The site on this type 1 periplasmic binding fold superfamily protein from Eudoraea posed a mixed chemical problem: an exposed strand offered backbone hydrogen bonds, while its side chains set negative charges directly beside hydrophobic groups. The starting point was a 71-residue minibinder. All structures and outcomes here were computed, with no assay behind any of them.

Target sequence: MKKAPFYLLFIALTILSSCGKDDNIEPTGVNEIIVDELAYNLTAVNGSGITGIATLTRDSNDNTTILIQLENTNTEEHPAYVRFNSAAEGGPIAITLEPCTCAVSTTVVTQLDDGTPIDFDKLLNLDGHVSIQDSPSNPAVVSAVDIGINAN

Starting binder: QPTRILRYLFPDGTPVAIEIAYDKRPISVEPVYSDPERGIYRLIVRFANGDVELYENRNGESSLLEVLKPQ

Modelled complex:
Amino acid sequence: MKKAPFYLLFIALTILSSCGKDDNIEPTGVNEIIVDELAYNLTAVNGSGITGIATLTRDSNDNTTILIQLENTNTEEHPAYVRFNSAAEGGPIAITLEPCTCAVSTTVVTQLDDGTPIDFDKLLNLDGHVSIQDSPSNPAVVSAVDIGINAN
Amino acid sequence: QPTRILRYLFPDGTPVAIEIAYDKRPISVEPVYSDPERGIYRLIVRFANGDVELYENRNGESSLLEVLKPQ
Repeated sequence: MKKAPFYLLFIALTILSSCGKDDNIEPTGVNEIIVDELAYNLTAVNGSGITGIATLTRDSNDNTTILIQLENTNTEEHPAYVRFNSAAEGGPIAITLEPCTCAVSTTVVTQLDDGTPIDFDKLLNLDGHVSIQDSPSNPAVVSAVDIGINAN
Repeated sequence: QPTRILRYLFPDGTPVAIEIAYDKRPISVEPVYSDPERGIYRLIVRFANGDVELYENRNGESSLLEVLKPQ
């Protein structure tokens, strides 16, 4: 089933010239900017009704961003995390994300909270999930989605 | 399930998106056709697993046109 693309170019592409290396073994027809993104559907938890999309993006400079866009929620602050393990299992915090404010959060990711470096490819292999809490004073999970090895 | 989007900037400045399989890592893109007046763009994607596929974006809609088989 094919849907209208929902990528809709919110990503500010940094246009880079071809790699600074002189190309003497270049593959056929390559030398272009590639942006790679994965969109995960957040599912409401505990009857919250709060859904959304978590988008993991690797830009052409190998920078990694996690964008969260929530639906069916108010403008209050929702703490956001990547946690280890599946959403069903639950787990400790792997990465503290920018809280969702006015239903949106954008986090540039370079390391786990413990300082371990992480990039886009490592996120794709992480045993983890995205977890959105109700408020700074109420840690109940309102929306979540498995990522990495837990995404099927 | 997650949706994977590959974005490529065509020489005319148009960003073009295609939807690819979640479990396939793209390693290179080759633009092979562009018709800005009709909004049609085609590109070949090479994947880490060796797959090579021809994609089209027609007025914002992505489709796989052909699975190319390396000789």

The binder's first strand paired with the target's, its T3, I5 and R7 making backbone hydrogen bonds to target A39, E37 and V35. Binder R4 and R7 formed salt bridges with target D36 and E37, while binder L6 and V29 rested against target I34. Each mutant was made from the best design so far, called the reference.

With the starting design as the baseline, Q1->D with N57->F left predicted affinity about level. Binder position 1, in a loop, traded glancing contact with target A39 and N152 for an equally faint one with A151. Position 57, on strand 5, had no lasting contact either way. The pose shifted, and neither change was kept.

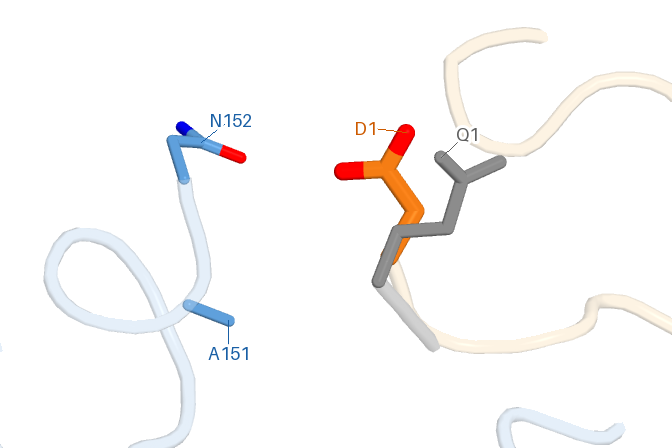
Binder Q1->D near target A151 and N152, with the old side chain gray, the new one orange and target residues blue. Each close-up shows one of several predicted models, with close polar atoms joined by dashes; some don't hold up in repeat predictions, and the text doesn't count them.

Bearing R4->S, the binder was predicted to bind less strongly. This first-strand arginine had paired with target D36 and lain against L38. Serine has neither the charge nor the reach for that, which probably explains why the mutant could not be placed reliably. R4 stayed.

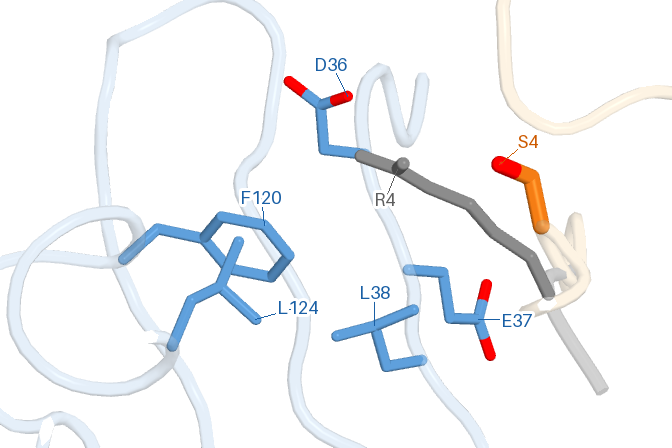
Binder R4->S with target D36, E37 and L38.

The affinity of the P15->Q, Y22->M mutant was estimated to be lower than the reference's. Binder P15, on strand 2, had made no steady contact, whereas loop residue Y22 had touched target L38 and hydrogen-bonded to the G148 backbone. Methionine cannot make that bond, but with two changes and an uncertain pose the cause remained open. Both were dropped.

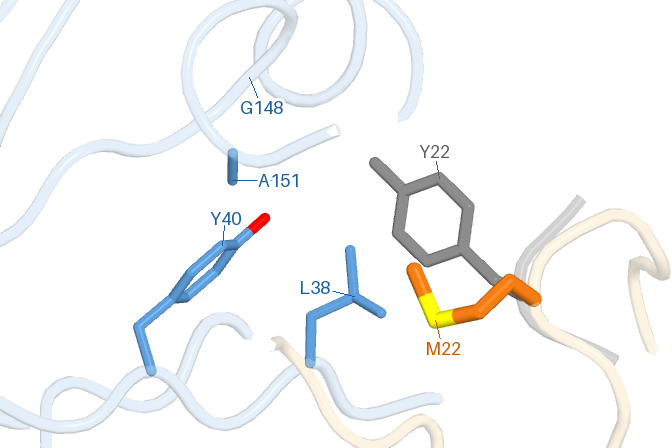
Binder Y22->M with target L38, Y40, G148 and A151.

With I5->T, the complex was expected to form less readily. Binder I5 had met target E37 through both backbone and side chain, and the mutant found no dependable pose. Threonine also suits a strand, so the loss of hydrophobic bulk seemed the likelier cause. I5 stayed.

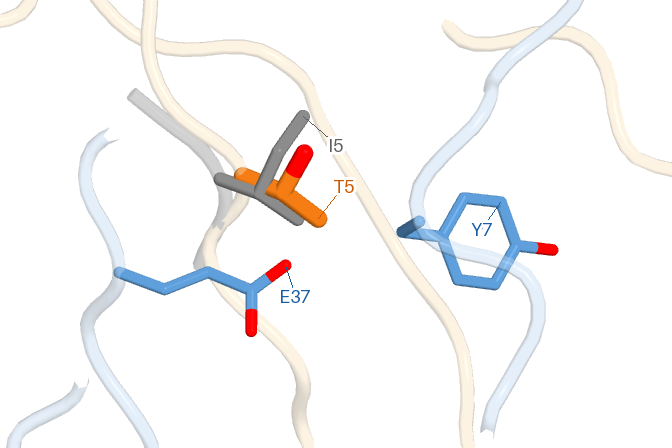
Binder I5->T, overlaid on the reference pose, with target Y7 and E37.

Next to the reference, the N57->Y mutant was predicted to bind better. Neither side chain at this strand 5 position held a steady contact with the target, so although the pose moved, the contacts did not explain the gain. This mutant became the reference.

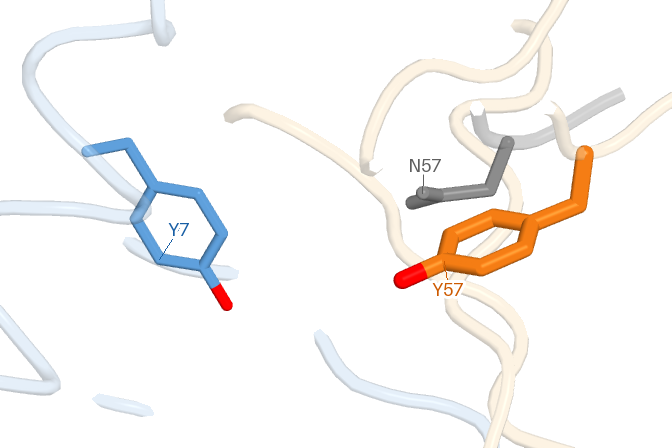
Binder N57->Y with target Y7.

Versus that reference, R7->F with V29->T bound far worse in the prediction. Phenylalanine removed the first-strand charge that had paired with target E37, and threonine put a hydroxyl where strand 3 had met target I34. Either could have unsettled the pose, which became uncertain, and neither was kept.

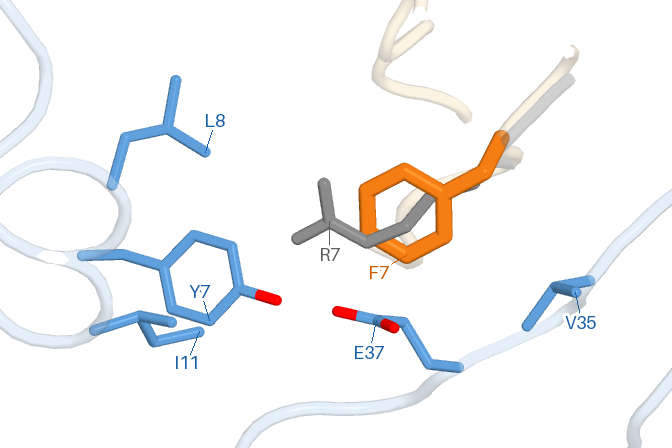
Binder R7->F, overlaid on the reference pose, with target V35 and E37.

Against the same baseline, T3->Y with E61->Y sharply lowered predicted affinity. Binder T3 had bonded to the backbone of target A39, while E61, on strand 6, had only grazed target K3. The rings may have been hard to accommodate, but no reliable pose emerged to show it. Both were discarded.

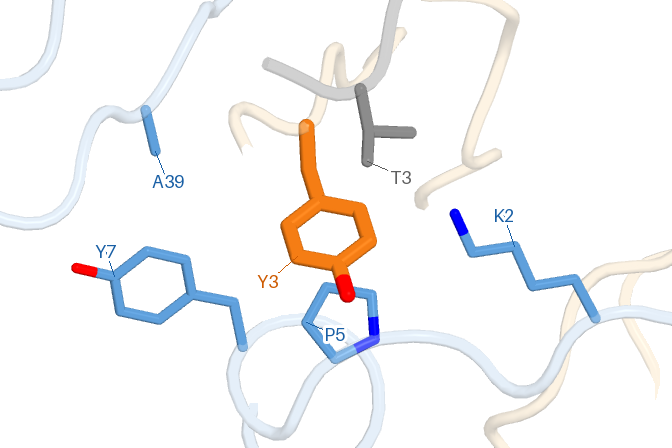
Binder T3->Y with target K2, P5, Y7 and A39.

Carrying Y22->I, the binder was predicted to bind with about unchanged strength. In this reference, the tyrosine had leaned on target L38 and bonded to the backbone of A151. Isoleucine merely brushed L38, suggesting that the ring and its hydrogen bond were dispensable. The reference stood.

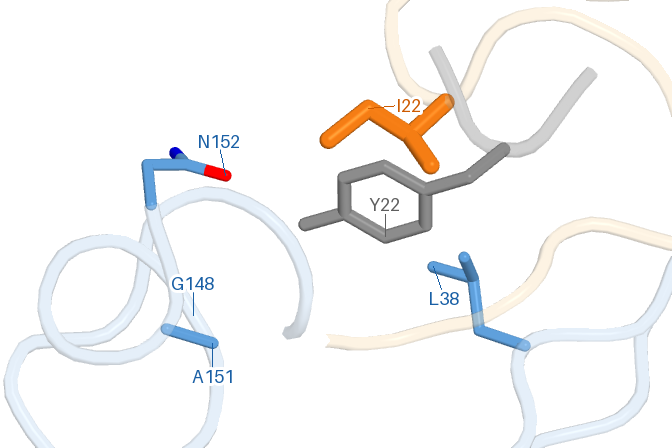
Binder Y22->I with target L38, G148, A151 and N152.

The affinity of the P2->W, E61->Y mutant was estimated to be far below the reference's. Binder P2 had nestled against target L38, Y40 and A151, where tryptophan may have been too large. However, the pose was unresolved, and the change at binder E61, near target K3, could also have contributed. Neither was retained.

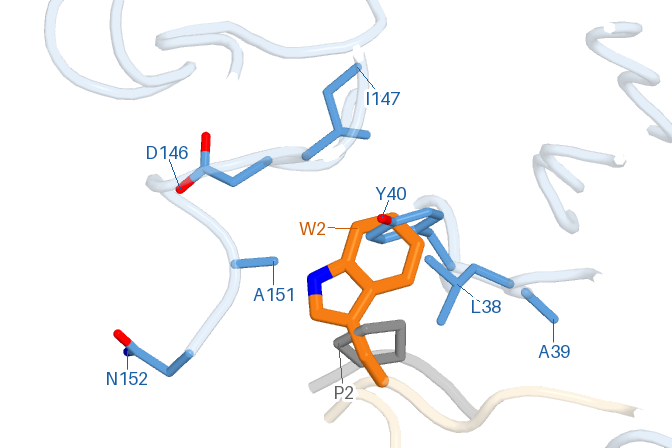
Binder P2->W, overlaid on the reference pose, with target L38, Y40 and A151.

After R4->A and Y22->F, the complex was expected to form much less readily. Alanine could not bridge to target D36, phenylalanine lacked the hydroxyl for target A151, and no trustworthy pose remained. The earlier single changes at these positions pointed to the arginine as the likelier loss. The pair was dropped.

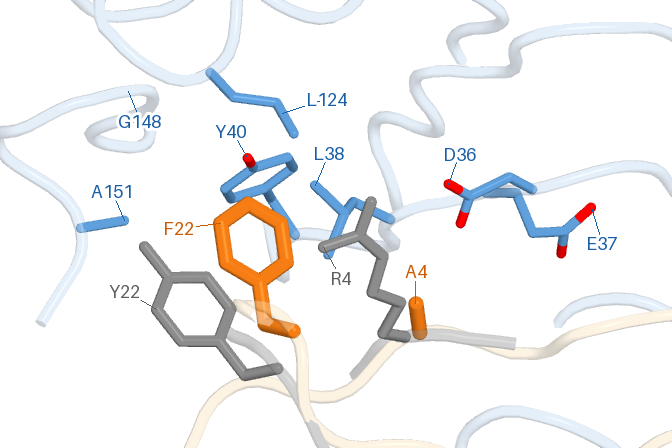
Binder R4->A and Y22->F, overlaid on the reference pose, with target D36, L38 and A151.

Beside the reference, the R7->K, P26->I mutant was modelled as binding far worse. Lysine kept the charge facing target E37 but lacked arginine's broad hydrogen-bonding group, while isoleucine replaced a rigid loop proline that had rested on target D36. The pose was uncertain and the two effects could not be separated. Neither change was kept.

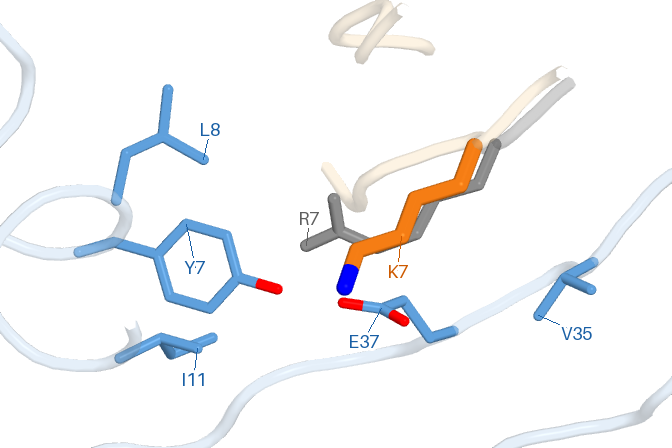
Binder R7->K, overlaid on the reference pose, with target V35 and E37.

Versus the reference, P2->M with T3->M was computed to bind far worse. Flexible methionines replaced the proline lying against target L38, Y40 and A151 and the threonine paired with target A39. That may have loosened the start of the strand, as the binder had no clear placement. Both were set aside.

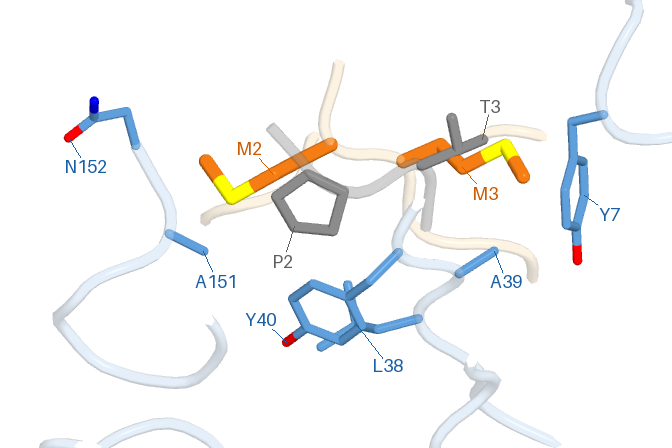
Binder P2->M and T3->M, overlaid on the reference pose, with target L38, A39 and Y40.

With the reference as the baseline, R4->N with S28->W greatly lowered predicted affinity. Short, neutral asparagine could not preserve the salt bridge to target D36, consistent with the other losses at binder R4. Tryptophan also added bulk where strand 3 had skimmed target I34. No firm pose resulted, and the reference stood.

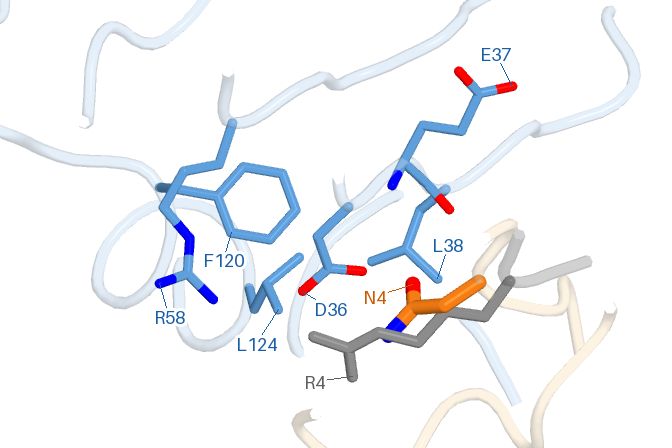
Binder R4->N, overlaid on the reference pose, with target D36, L38 and R58.

Bearing T3->I and Y22->P, the binder was predicted to bind much more strongly. Binder I3 kept the backbone bond to target A39, while P22 gave up the bond to target A151 and scarcely reached L38. As the pose shifted, binder P2 left target A151 and binder R4 was no longer close to the like charge of target R58. Isoleucine's preference for strands, a stiffer loop or reduced repulsion might have helped, but neither change was tested alone. Both entered the reference.

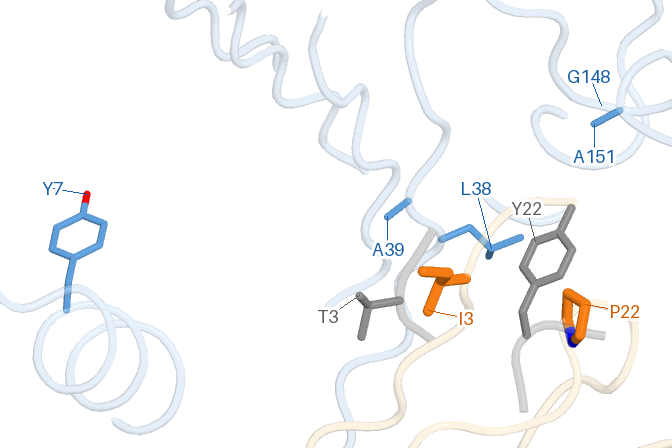
Binder T3->I and Y22->P with target L38, A39, G148 and A151.

The affinity of the S63->R mutant was estimated to be close to that of the new reference. The pose moved, but neither serine nor arginine found a steady target partner from strand 6. The change was not carried forward.

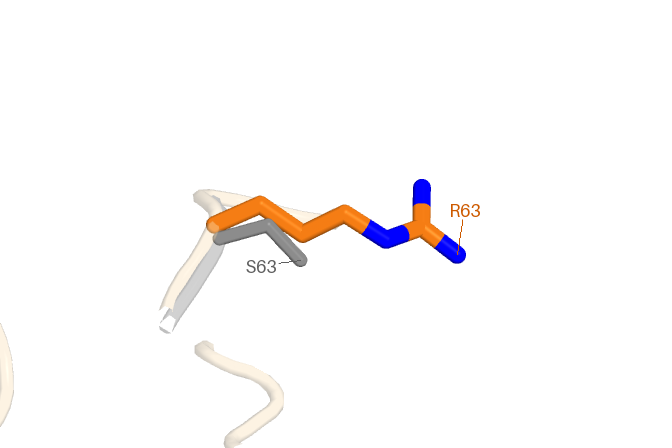
Binder S63->R, with no target residue near enough to be drawn.

With I20->V and P70->K, the complex was expected to form more readily. Both loop positions lacked stable target contacts before and after. The pose shifted, but the contacts offered no explanation for the gain. This mutant became the reference.

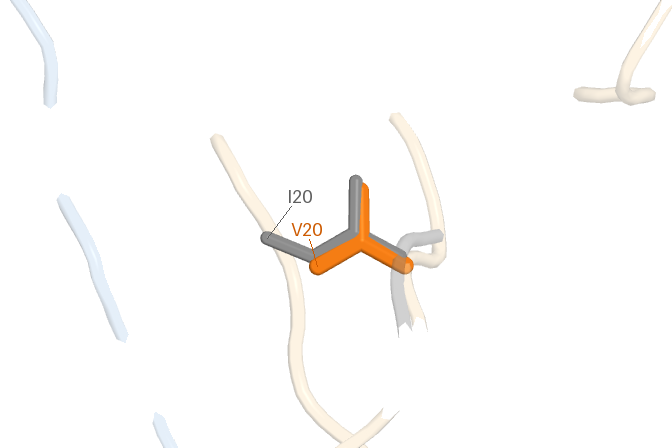
Binder I20->V, with no target residue near enough to be drawn.

Next to that reference, the L6->Q, R7->I mutant was predicted to bind far worse. Binder L6 had covered target I34, whereas polar glutamine only grazed V35 and D36. Binder I7 lay against target I34 and bonded to the backbones of I34 and V35, but the salt bridge to E37 was gone. The shifted pose also broke a salt bridge between binder R25 and target D121. The new contacts apparently could not repay these losses, and both changes were rejected.

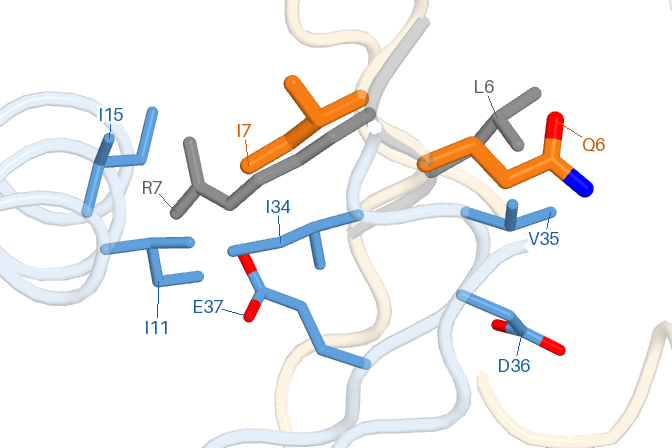
Binder L6->Q and R7->I, with the old binder overlaid on the new pose, beside target I34, V35, D36 and E37.

The best design overall carried T3->I, I20->V, Y22->P, N57->Y and P70->K. It had a confidently modelled interface and was predicted to bind far better than the start.

Final binder: QPIRILRYLFPDGTPVAIEVAPDKRPISVEPVYSDPERGIYRLIVRFANGDVELYEYRNGESSLLEVLKKQ

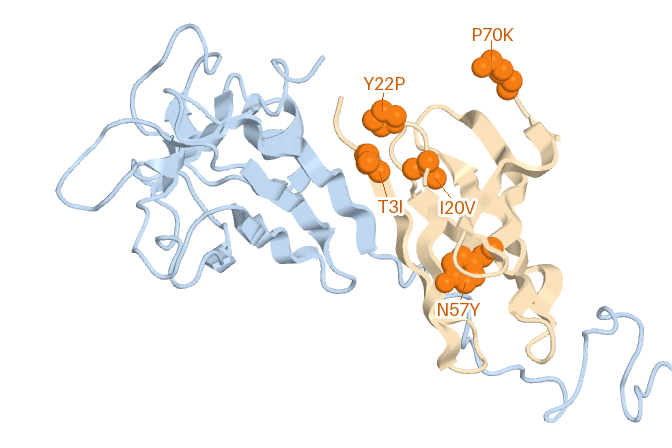
The final complex, with the target pale blue, the binder pale orange and side chains that differ from the start as orange spheres.

The predictions favored a binder strand paired through positions 3, 5 and 7 with target A39, E37 and V35, and carrying arginines at 4 and 7 for target D36 and E37. The evidence was cleanest for binder R4 and hydrophobic I5, where single changes lowered predicted affinity; R7 was only ever replaced alongside another residue. Around that strand, the favored binder kept hydrophobic L6 and V29 on target I34, compact P2 on target L38 and Y40, P26 on target D36, and R25 paired with target D121 despite the nearby target R58.

Binder position 3 appeared to suit a beta-branched side chain, and position 22 did not need an aromatic ring. Binder Y57 and the V20, K70 pair were favored without any steady contact to explain why. The predictions argued against shortening or neutralizing the arginines at 4 and 7, making the hydrophobic contacts polar, or putting large or flexible side chains at 2 and 3, though most of those warnings rested on paired changes.